The starting design is an 82-residue minibinder that rests one helix and the loop after it against its target, a putative gamma-glutamylcyclotransferase from seed plants.

Target sequence: MAIGATSLQFHNVFVYGTLMADEVVNVLLNRVPPCSPAVLQGYRRHSIRGRVYPAIVPAENNSVNGKVIRDLTDYEMDLFDEFEDVEYVRTLEEVIVLGNETQQNGSDQLKAHTYVWADANDENLYGEWNFKEWKDVHMNDFLKMCESFIADFKELRVTRRVPIYETFFEHKP

Starting binder: MENPFIFPGERASPEAERALLEDIKRVLREELERLGIDPYSDEMEDRMKRIVKELMRKHGFFVPGPGSVTRKSLEEVLEAIL

Here is the predicted structure of the unmutated complex.
Amino acid sequence: MAIGATSLQFHNVFVYGTLMADEVVNVLLNRVPPCSPAVLQGYRRHSIRGRVYPAIVPAENNSVNGKVIRDLTDYEMDLFDEFEDVEYVRTLEEVIVLGNETQQNGSDQLKAHTYVWADANDENLYGEWNFKEWKDVHMNDFLKMCESFIADFKELRVTRRVPIYETFFEHKP
Amino acid sequence: MENPFIFPGERASPEAERALLEDIKRVLREELERLGIDPYSDEMEDRMKRIVKELMRKHGFFVPGPGSVTRKSLEEVLEAIL
């Protein structure tokens, strides 16, 4: 029974690939939320054969440079979940936020969701994914795909609202 | 039906796109028959998305983004293979 009384909750997401581009985030969310450079430890970022976007998998003694996006709404999280789809699993991790400030207490960490490749043993993962190369060569086509995705996502949400209405008023013993 | 998918790739041929689309229809039809589950269920949607992306890779096409196989594109295929 989480109805109306559930106030706004904001989420953090660590991004390490195409979502590091403000252009992409803006097409998907119609805004660019506050963000900061960040590091995720214990993972390695790979290219994927047949894809132009990257994946991360657990890797001891490795780290991933990216950014943390803050102040995401529940709606925006649902959008990211649908956008990342079935190839990734959303995992809650601690990330190190980078800045100019003194880290005397060592607590520049915050919890953020991140999207981890679902098959850690996928033989199609290889090498090191390069953001600049992707942005120079692939971003425009990727933005067109994002526009198509958003149109579909909005239609999906409208279509499902009627069934969600009925589920929302479930009769429980 | 027209091709409901985005098959990016420099100079992808119409023949290659048709071959991929026919393979998608064949594999999805076989999987639906094998599993006997609701073709419009969330479980089947997830399975079909994975299959389409894998077939794109096997046919030498790049998958442009993780959200490139949409529910709408799958529904169009389902209408063709019912």
């Amino acid at each position: 029974m989480a109805i109306g009384a559930t106030s706004l909750q904001f989420h953090n997401v660590f991004v390490y690939g195409t979502l590091m581009a403000d252009e992409v985030v803006n097409v998907l969310l119609n805004r660019v939320p506050p963000c900061s450079p960040a590091v995720l430890q214990g993972y390695r970022r790979h290219s994927i054969r047949g894809r132009v976007y990257p994946a991360i998998v657990p890797a001891e003694n490795n780290s991933v440079n990216g950014k943390v996006i803050r102040d995401l709404t529940d709606y925006e999280m649902d959008l990211f979940d649908e956008f990342e789809d079935v190839e990734y699993v959303r995992t809650l991790e601690e990330v190190i936020v980078l800045g100019n400030e003194t880290q005397q207490n060592g607590s520049d960490q915050l919890k953020a969701h991140t999207y981890v490749w679902a098959d850690a043993n996928d033989e199609n993962l290889y090498g090191e994914w390069n953001f600049k190369e992707w942005k120079d060569v692939h971003m425009n086509d990727f933005l067109k795909m994002c526009e198509s995705f958003i149109a579909d996502f909005k239609e999906l949400r409208v279509t499902r609202r009627v069934p969600i209405y009925e589920t929302f008023f479930e009769h429980k013993p | 039906m027209e091709n409901p998918f985005i098959f990016p790739g420099e100079r992808a041929s119409p023949e290659a796109e048709r071959a991929l689309l026919e393979d998608i229809k064949r594999v999805l039809r076989e999987e639906l028959e094998r599993l006997g589950i609701d073709p419009y269920s969330d479980e089947m949607e997830d399975r079909m998305k994975r299959i389409v992306k894998e077939l794109m890779r096997k046919h030498g096409f790049f998958v442009p983004g993780p959200g490139s196989v949409t529910r709408k594109s799958l529904e169009e295929v389902l209408e063709a293979i019912l």

On the binder's second helix, K49 and K53 form salt bridges with an acidic patch on the target (E82, D85 and E87), while D46 and R50 lean on target V86. In the loop, binder V63 and G67 make backbone hydrogen bonds with target G50 and F83. Beyond them, binder T70 and R71 reach target D152 and L156.

Every structure and binding effect here is computed, not measured. Each variant is made from, and compared with, the best design so far, called the reference. All mutations are in the binder.

## Phenylalanine at 66

What happens when the loop takes P66F? The variant is far inferior by the score, and its position on the target becomes uncertain. In the reference, P66 nestles among target Y53, F83, E84 and Y88. An aromatic ring might seem to suit such neighbours, but phenylalanine is much larger than proline and does not restrain the backbone, so both fit and loop shape may suffer.

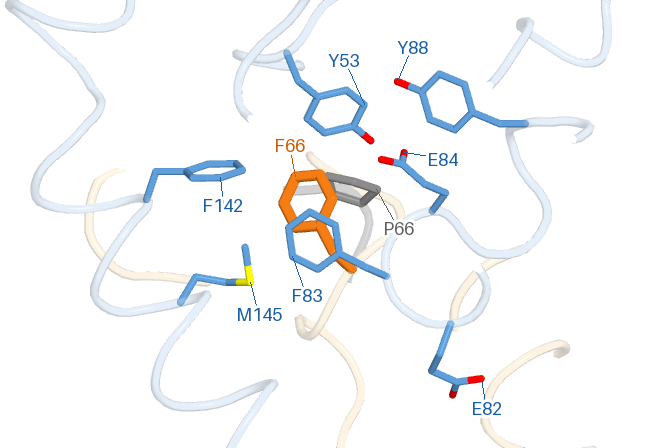
P66F near target Y53, F83, E84 and Y88, with the old side chain in gray, the new one in orange and target residues in blue. Each close-up shows one of several predicted models, with close polar atoms joined by dashes; the discussion ignores those that don't recur across predictions.

## Positions 66 and 71

How does the milder-looking P66A/R71K fare? It is inferior by the score, with no reliably modelled complex. Alanine offers less surface than proline to the target's aromatic pocket. Lysine keeps the charge of R71, which lies against target L156 and near the likewise positive R160. Either mutation could be responsible.

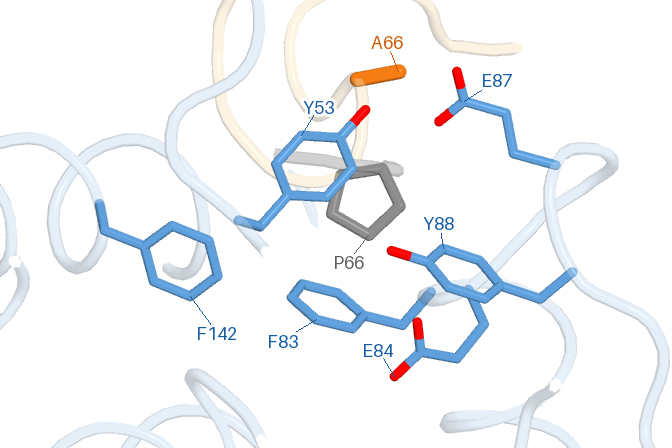
P66A, overlaid on the reference pose, with target Y53, F83, E84 and Y88.

## Positions 50 and 53

What does R50A/K53Q do on the second helix? By the score it is inferior, and where it sits is unclear. Alanine lacks the long chain that R50 lays against target V86, and glutamine cannot form the salt bridges of K53 with target D85 and E87. Both losses plausibly matter, though they are not tested apart.

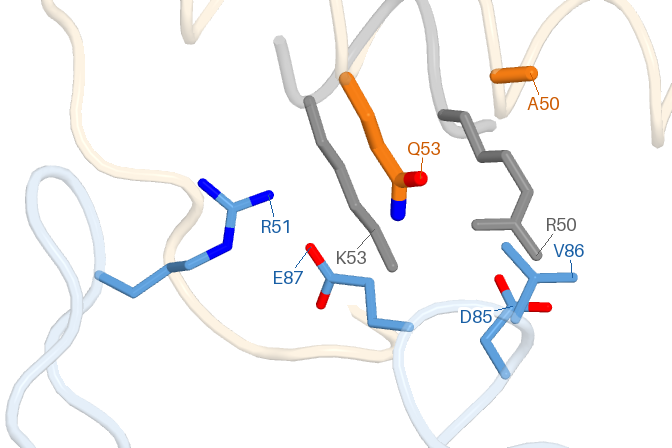
R50A/K53Q beside target D85, V86 and E87.

## Proline at 68

What about S68P, further along the loop? This variant is far inferior by the score and has no dependable placement. S68 only grazes target M145, so lost contact explains little. Proline restricts the backbone and removes an amide hydrogen, which may distort the loop right beside the hydrogen bond from binder G67.

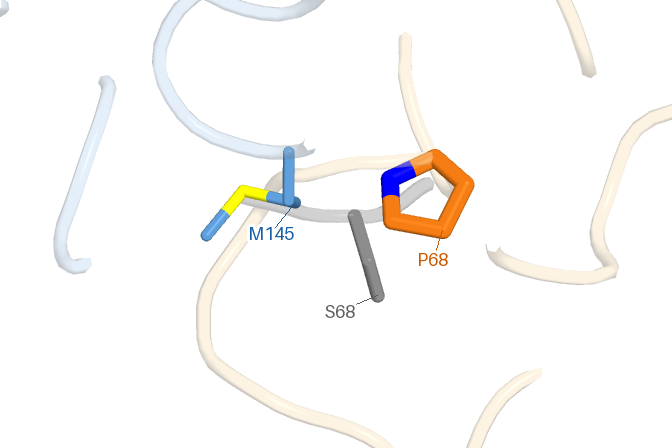
S68P, overlaid on the reference pose, with target M145.

## Positions 46 and 63

Does D46V/V63N change the picture? The score puts it about level with the reference, which stays. Like aspartate, V46 touches target V86. N63 keeps the backbone hydrogen bond to target G50 and the contacts with target R51 and Y53, and a side chain can often change without disturbing such a bond. Elsewhere, binder F7 meets target M145 and binder K49 meets target V86, while binder R57 nears the positive target R51, with no net benefit.

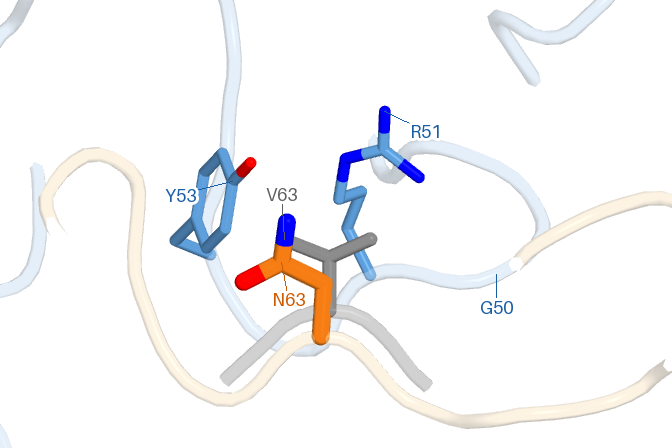
V63N alongside target G50, R51 and Y53.

## Positions 53 and 61

Where does K53E/F61Q leave the design? Far inferior by the score, and without a convincing docked arrangement. Glutamate puts a negative charge where lysine paired with target D85 and E87, so repulsion is a likely cause. F61 only brushes target G50, but it could support the binder's own fold, and its replacement cannot be cleared.

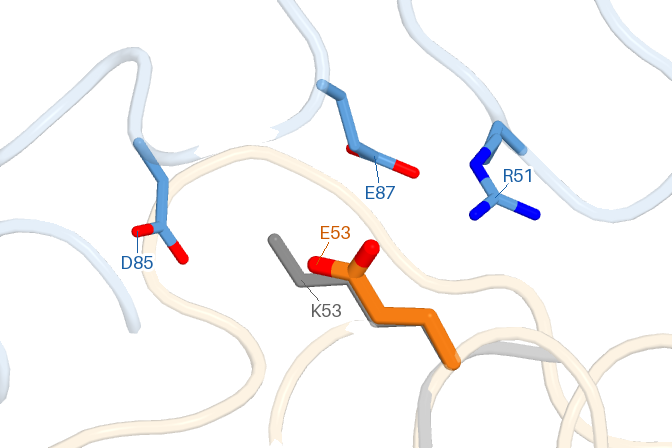
K53E, overlaid on the reference pose, facing target D85 and E87.

## Positions 46 and 67

What comes of the two larger side chains in D46F/G67L? The result is far inferior by the score, and the modelled binding mode is doubtful. G67 holds its backbone close to target F83, where leucine may not find room. Phenylalanine could also crowd the spot where D46 meets target V86, so the cause remains open.

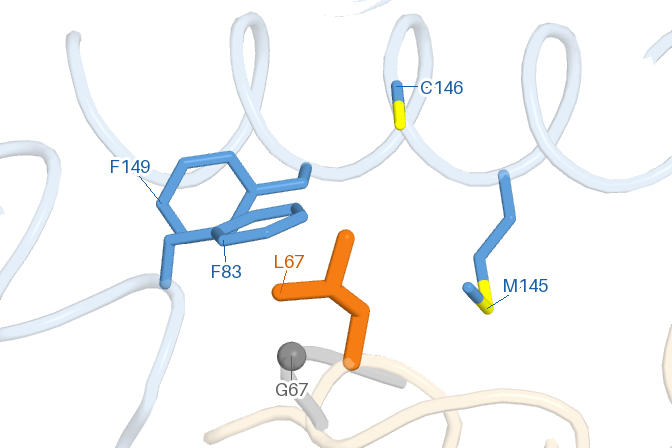
G67L among target F83, M145, C146 and F149.

## Isoleucine at 64

And if the loop carries P64I? This variant is far superior by the score and becomes the reference. P64 merely skims target V52, Y53, F142 and M145, whereas isoleucine settles against F142. Its branched, nonpolar side chain probably fills this hydrophobic patch better.

Binder R57 also gains a hydrogen bond to the backbone of target R49, and binder P66 loses touch with target Y88. The F7 and K49 contacts seen with D46V/V63N appear too, but they brought no net gain there and seem unlikely to explain this one.

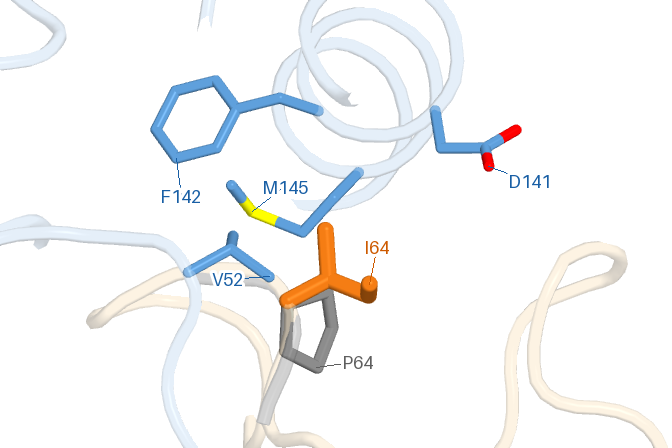
P64I with target V52, D141, F142 and M145.

## Positions 45 and 57

With I64 in place, how does E45L/R57D compare? It is inferior by the score. Leucine removes the like-charge pairing of binder E45 with target E82 but finds no lasting contact. R57 hydrogen-bonds to target N124 and the backbone of target R49, while the short aspartate scarcely reaches target R49 and G50. Binder K49 also slips off target V86. The lost hydrogen bonds may outweigh any electrostatic relief, though neither mutation is isolated.

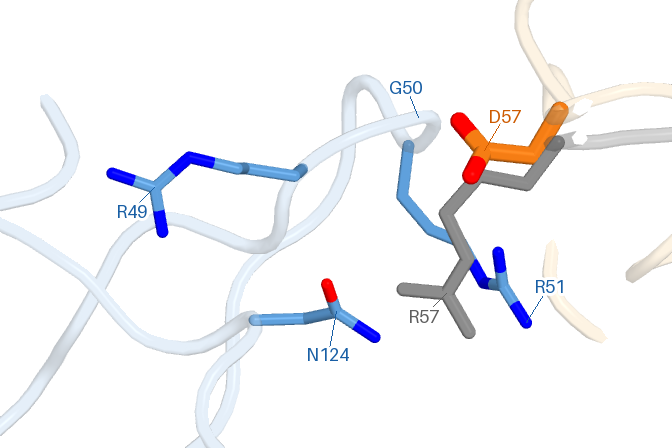
R57D near target R49, G50, R51 and N124.

## Arginine at 6

What is the effect of I6R, near the binder's N-terminus? By the score, the variant is inferior. I6 has no consistent target contact, and arginine just brushes target S148. Binder T70 and K72 gain contacts with target D152, but binder F7 loses target M145. The charged side chain may unsettle its nonpolar neighbour, although the contacts give no firm explanation.

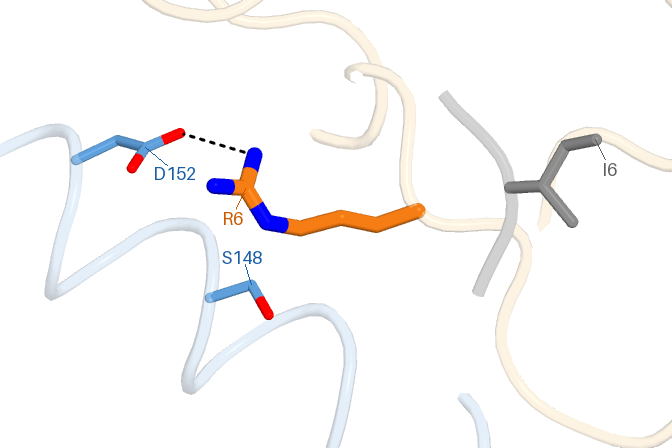
I6R, with the reference laid onto the variant's pose, near target S148 and D152.

## Glutamine at 57

What does R57Q do by itself? It is on a par with the reference by the score and is not kept. Glutamine gives up the bond to the backbone of target R49, but rests against target G50 and hydrogen-bonds to target R51 and N124. Binder G9 and I64 pick up target D141, while binder K49 leaves target V86. Hydrogen-bonding reach seems to matter more at 57 than positive charge.

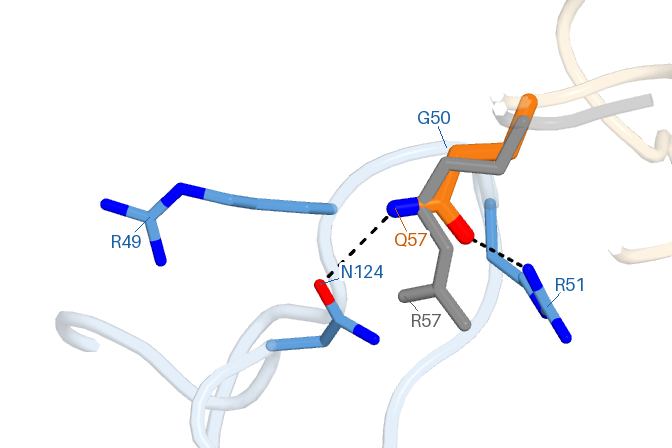
R57Q beside target R49, G50, R51 and N124.

## Aspartate at 66

How does the pocket respond to P66D? The variant is far inferior by the score, and no trustworthy complex emerges. In this reference, P66 touches target Y53, F83, E84 and F142. Aspartate would bury a charge among aromatic rings and beside an acid. With large, small and charged replacements all appearing in inferior variants, proline's compact, rigid ring looks well matched to the site.

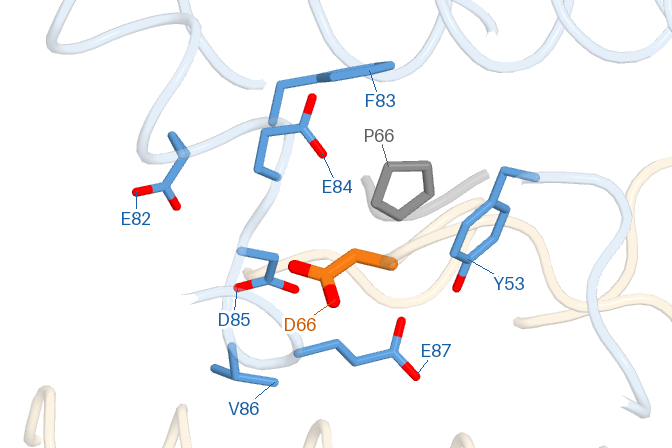
P66D, overlaid on the reference pose, with target Y53, F83, E84 and D85.

## Leucine at 62

What follows from F62L? The score is essentially unchanged, and the reference keeps phenylalanine. F62 lies against target G50 and R51, while leucine covers target G50 and V52, and binder K72 gains a contact with target D152. A sizeable nonpolar side chain appears sufficient here, even without a ring.

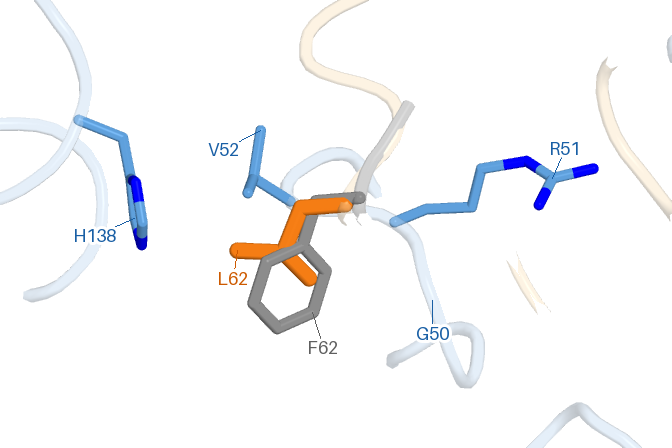
F62L next to target G50, R51 and V52.

## Positions 62 and 64

How do F62N/I64Y work together? The pair is inferior by the score. Asparagine touches target V52 in place of G50 and R51. Tyrosine lies against target V52 and D141 in place of F142, and binder P66 loses F142 as well. Binder V63 gains a backbone hydrogen bond with target V52, yet the design still falls behind. Uncovering F142 is a plausible cost, but the smaller, polar residue at 62 may contribute.

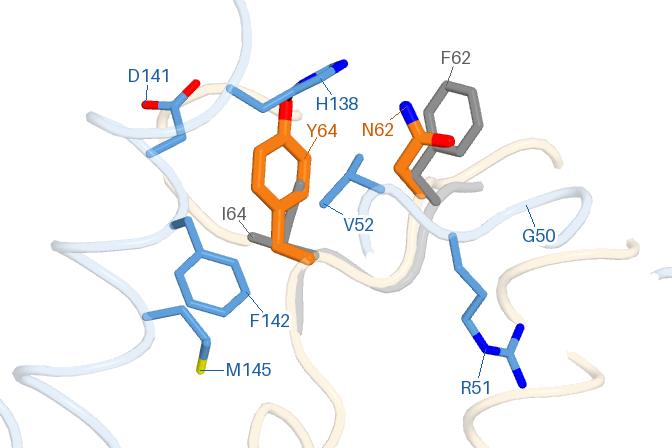
F62N/I64Y with target G50, R51, V52, D141 and F142.

## Alanine at 67

What does one methyl group, G67A, change? The variant ties, roughly, with the reference by the score and is set aside. Alanine contacts target F83 and F149 in place of glycine's backbone bond to F83. Binder V63 adds a backbone bond with target V52 and binder I64 reaches target D141, but binder K53 loses its salt bridge with target D85. These shifts may cancel out, and there seems to be room for a small side chain.

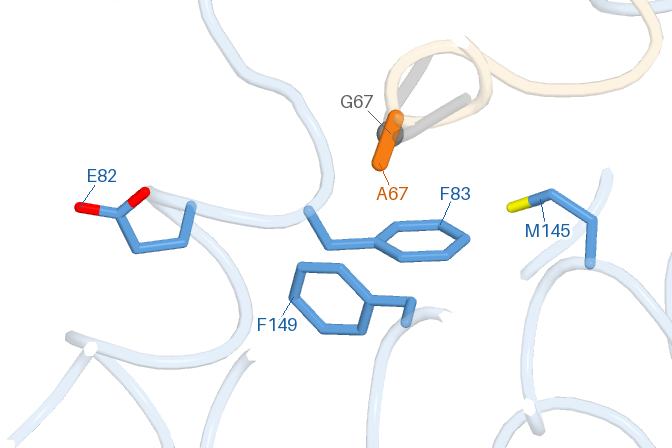
G67A near target F83, M145 and F149.

## Positions 49 and 62

What is the verdict on K49T/F62Y? It is superior by the score, and both mutations enter the reference. Threonine keeps contact with target V86 but gives up lysine's salt bridges to target E82 and D85, and binder K53 also loses its bridge to D85. Tyrosine spans target G50, R51 and V52, and binder I64 adds target D141. Broader coverage by the loop may outweigh the lost charge pairs, though neither mutation can be credited alone.

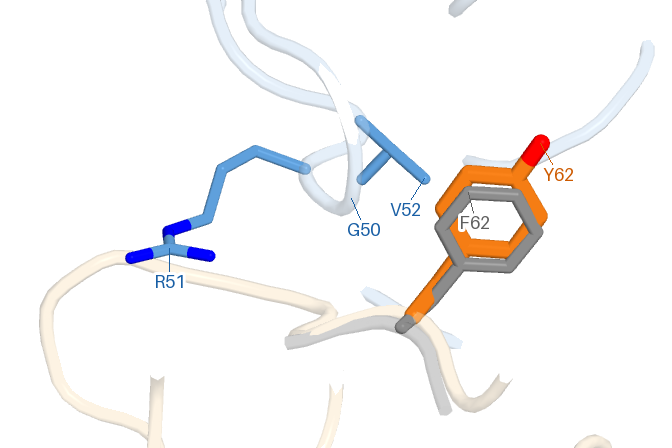
F62Y against target G50, R51 and V52.

## Positions 50 and 57

How does this reference take R50Q/R57Q? The variant is inferior by the score. R50 lies against target V86 and hydrogen-bonds to its backbone, while the shorter glutamine holds no stable contact. Q57 again bonds to target R51 and N124, and binder K72 gains a salt bridge with target E155. Since R57Q alone was neutral, R50Q is the likelier cause, although that comparison used an earlier reference.

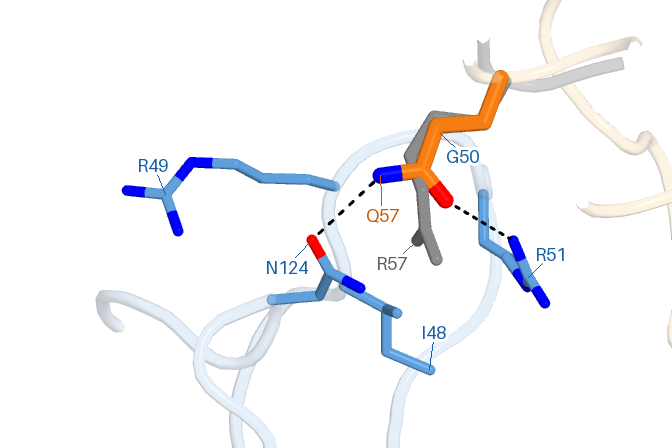
R57Q with target R49, G50, R51 and N124.

## What this target wants

The best design is K49T/F62Y/P64I, which is far superior to the start by the score and has a confidently predicted interface.

Final binder: MENPFIFPGERASPEAERALLEDIKRVLREELERLGIDPYSDEMEDRMTRIVKELMRKHGFYVIGPGSVTRKSLEEVLEAIL

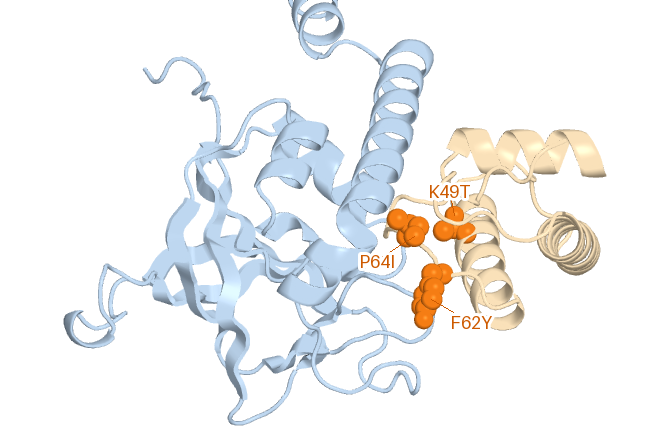
The final complex, with the target in pale blue, the binder in pale orange and the side chains that differ from the start as orange spheres.

The predictions favor a binder loop that fits closely against the target's aromatic residues. The clearest gain in predicted binding comes from a branched, nonpolar isoleucine at 64, against target F142. Position 66 favors proline beside target Y53 and F83, and position 67 glycine or alanine. At 62, a sizeable side chain such as tyrosine, phenylalanine or leucine suits the target's G50 to V52 stretch, where binder 63 supplies a backbone hydrogen bond.

On the binder's helix, they favor keeping arginine at 50 for target V86, lysine at 53 for target E87, and arginine or glutamine at 57 for target N124. The salt bridges from binder 49 appear dispensable, at least alongside Y62.

The predictions weigh against phenylalanine or aspartate at 66, proline at 68 and arginine at 6. With less certainty, since these come paired with other mutations, they also disfavor acids at 53 or 57, shorter side chains at 50, tyrosine at 64 and bulk at 67.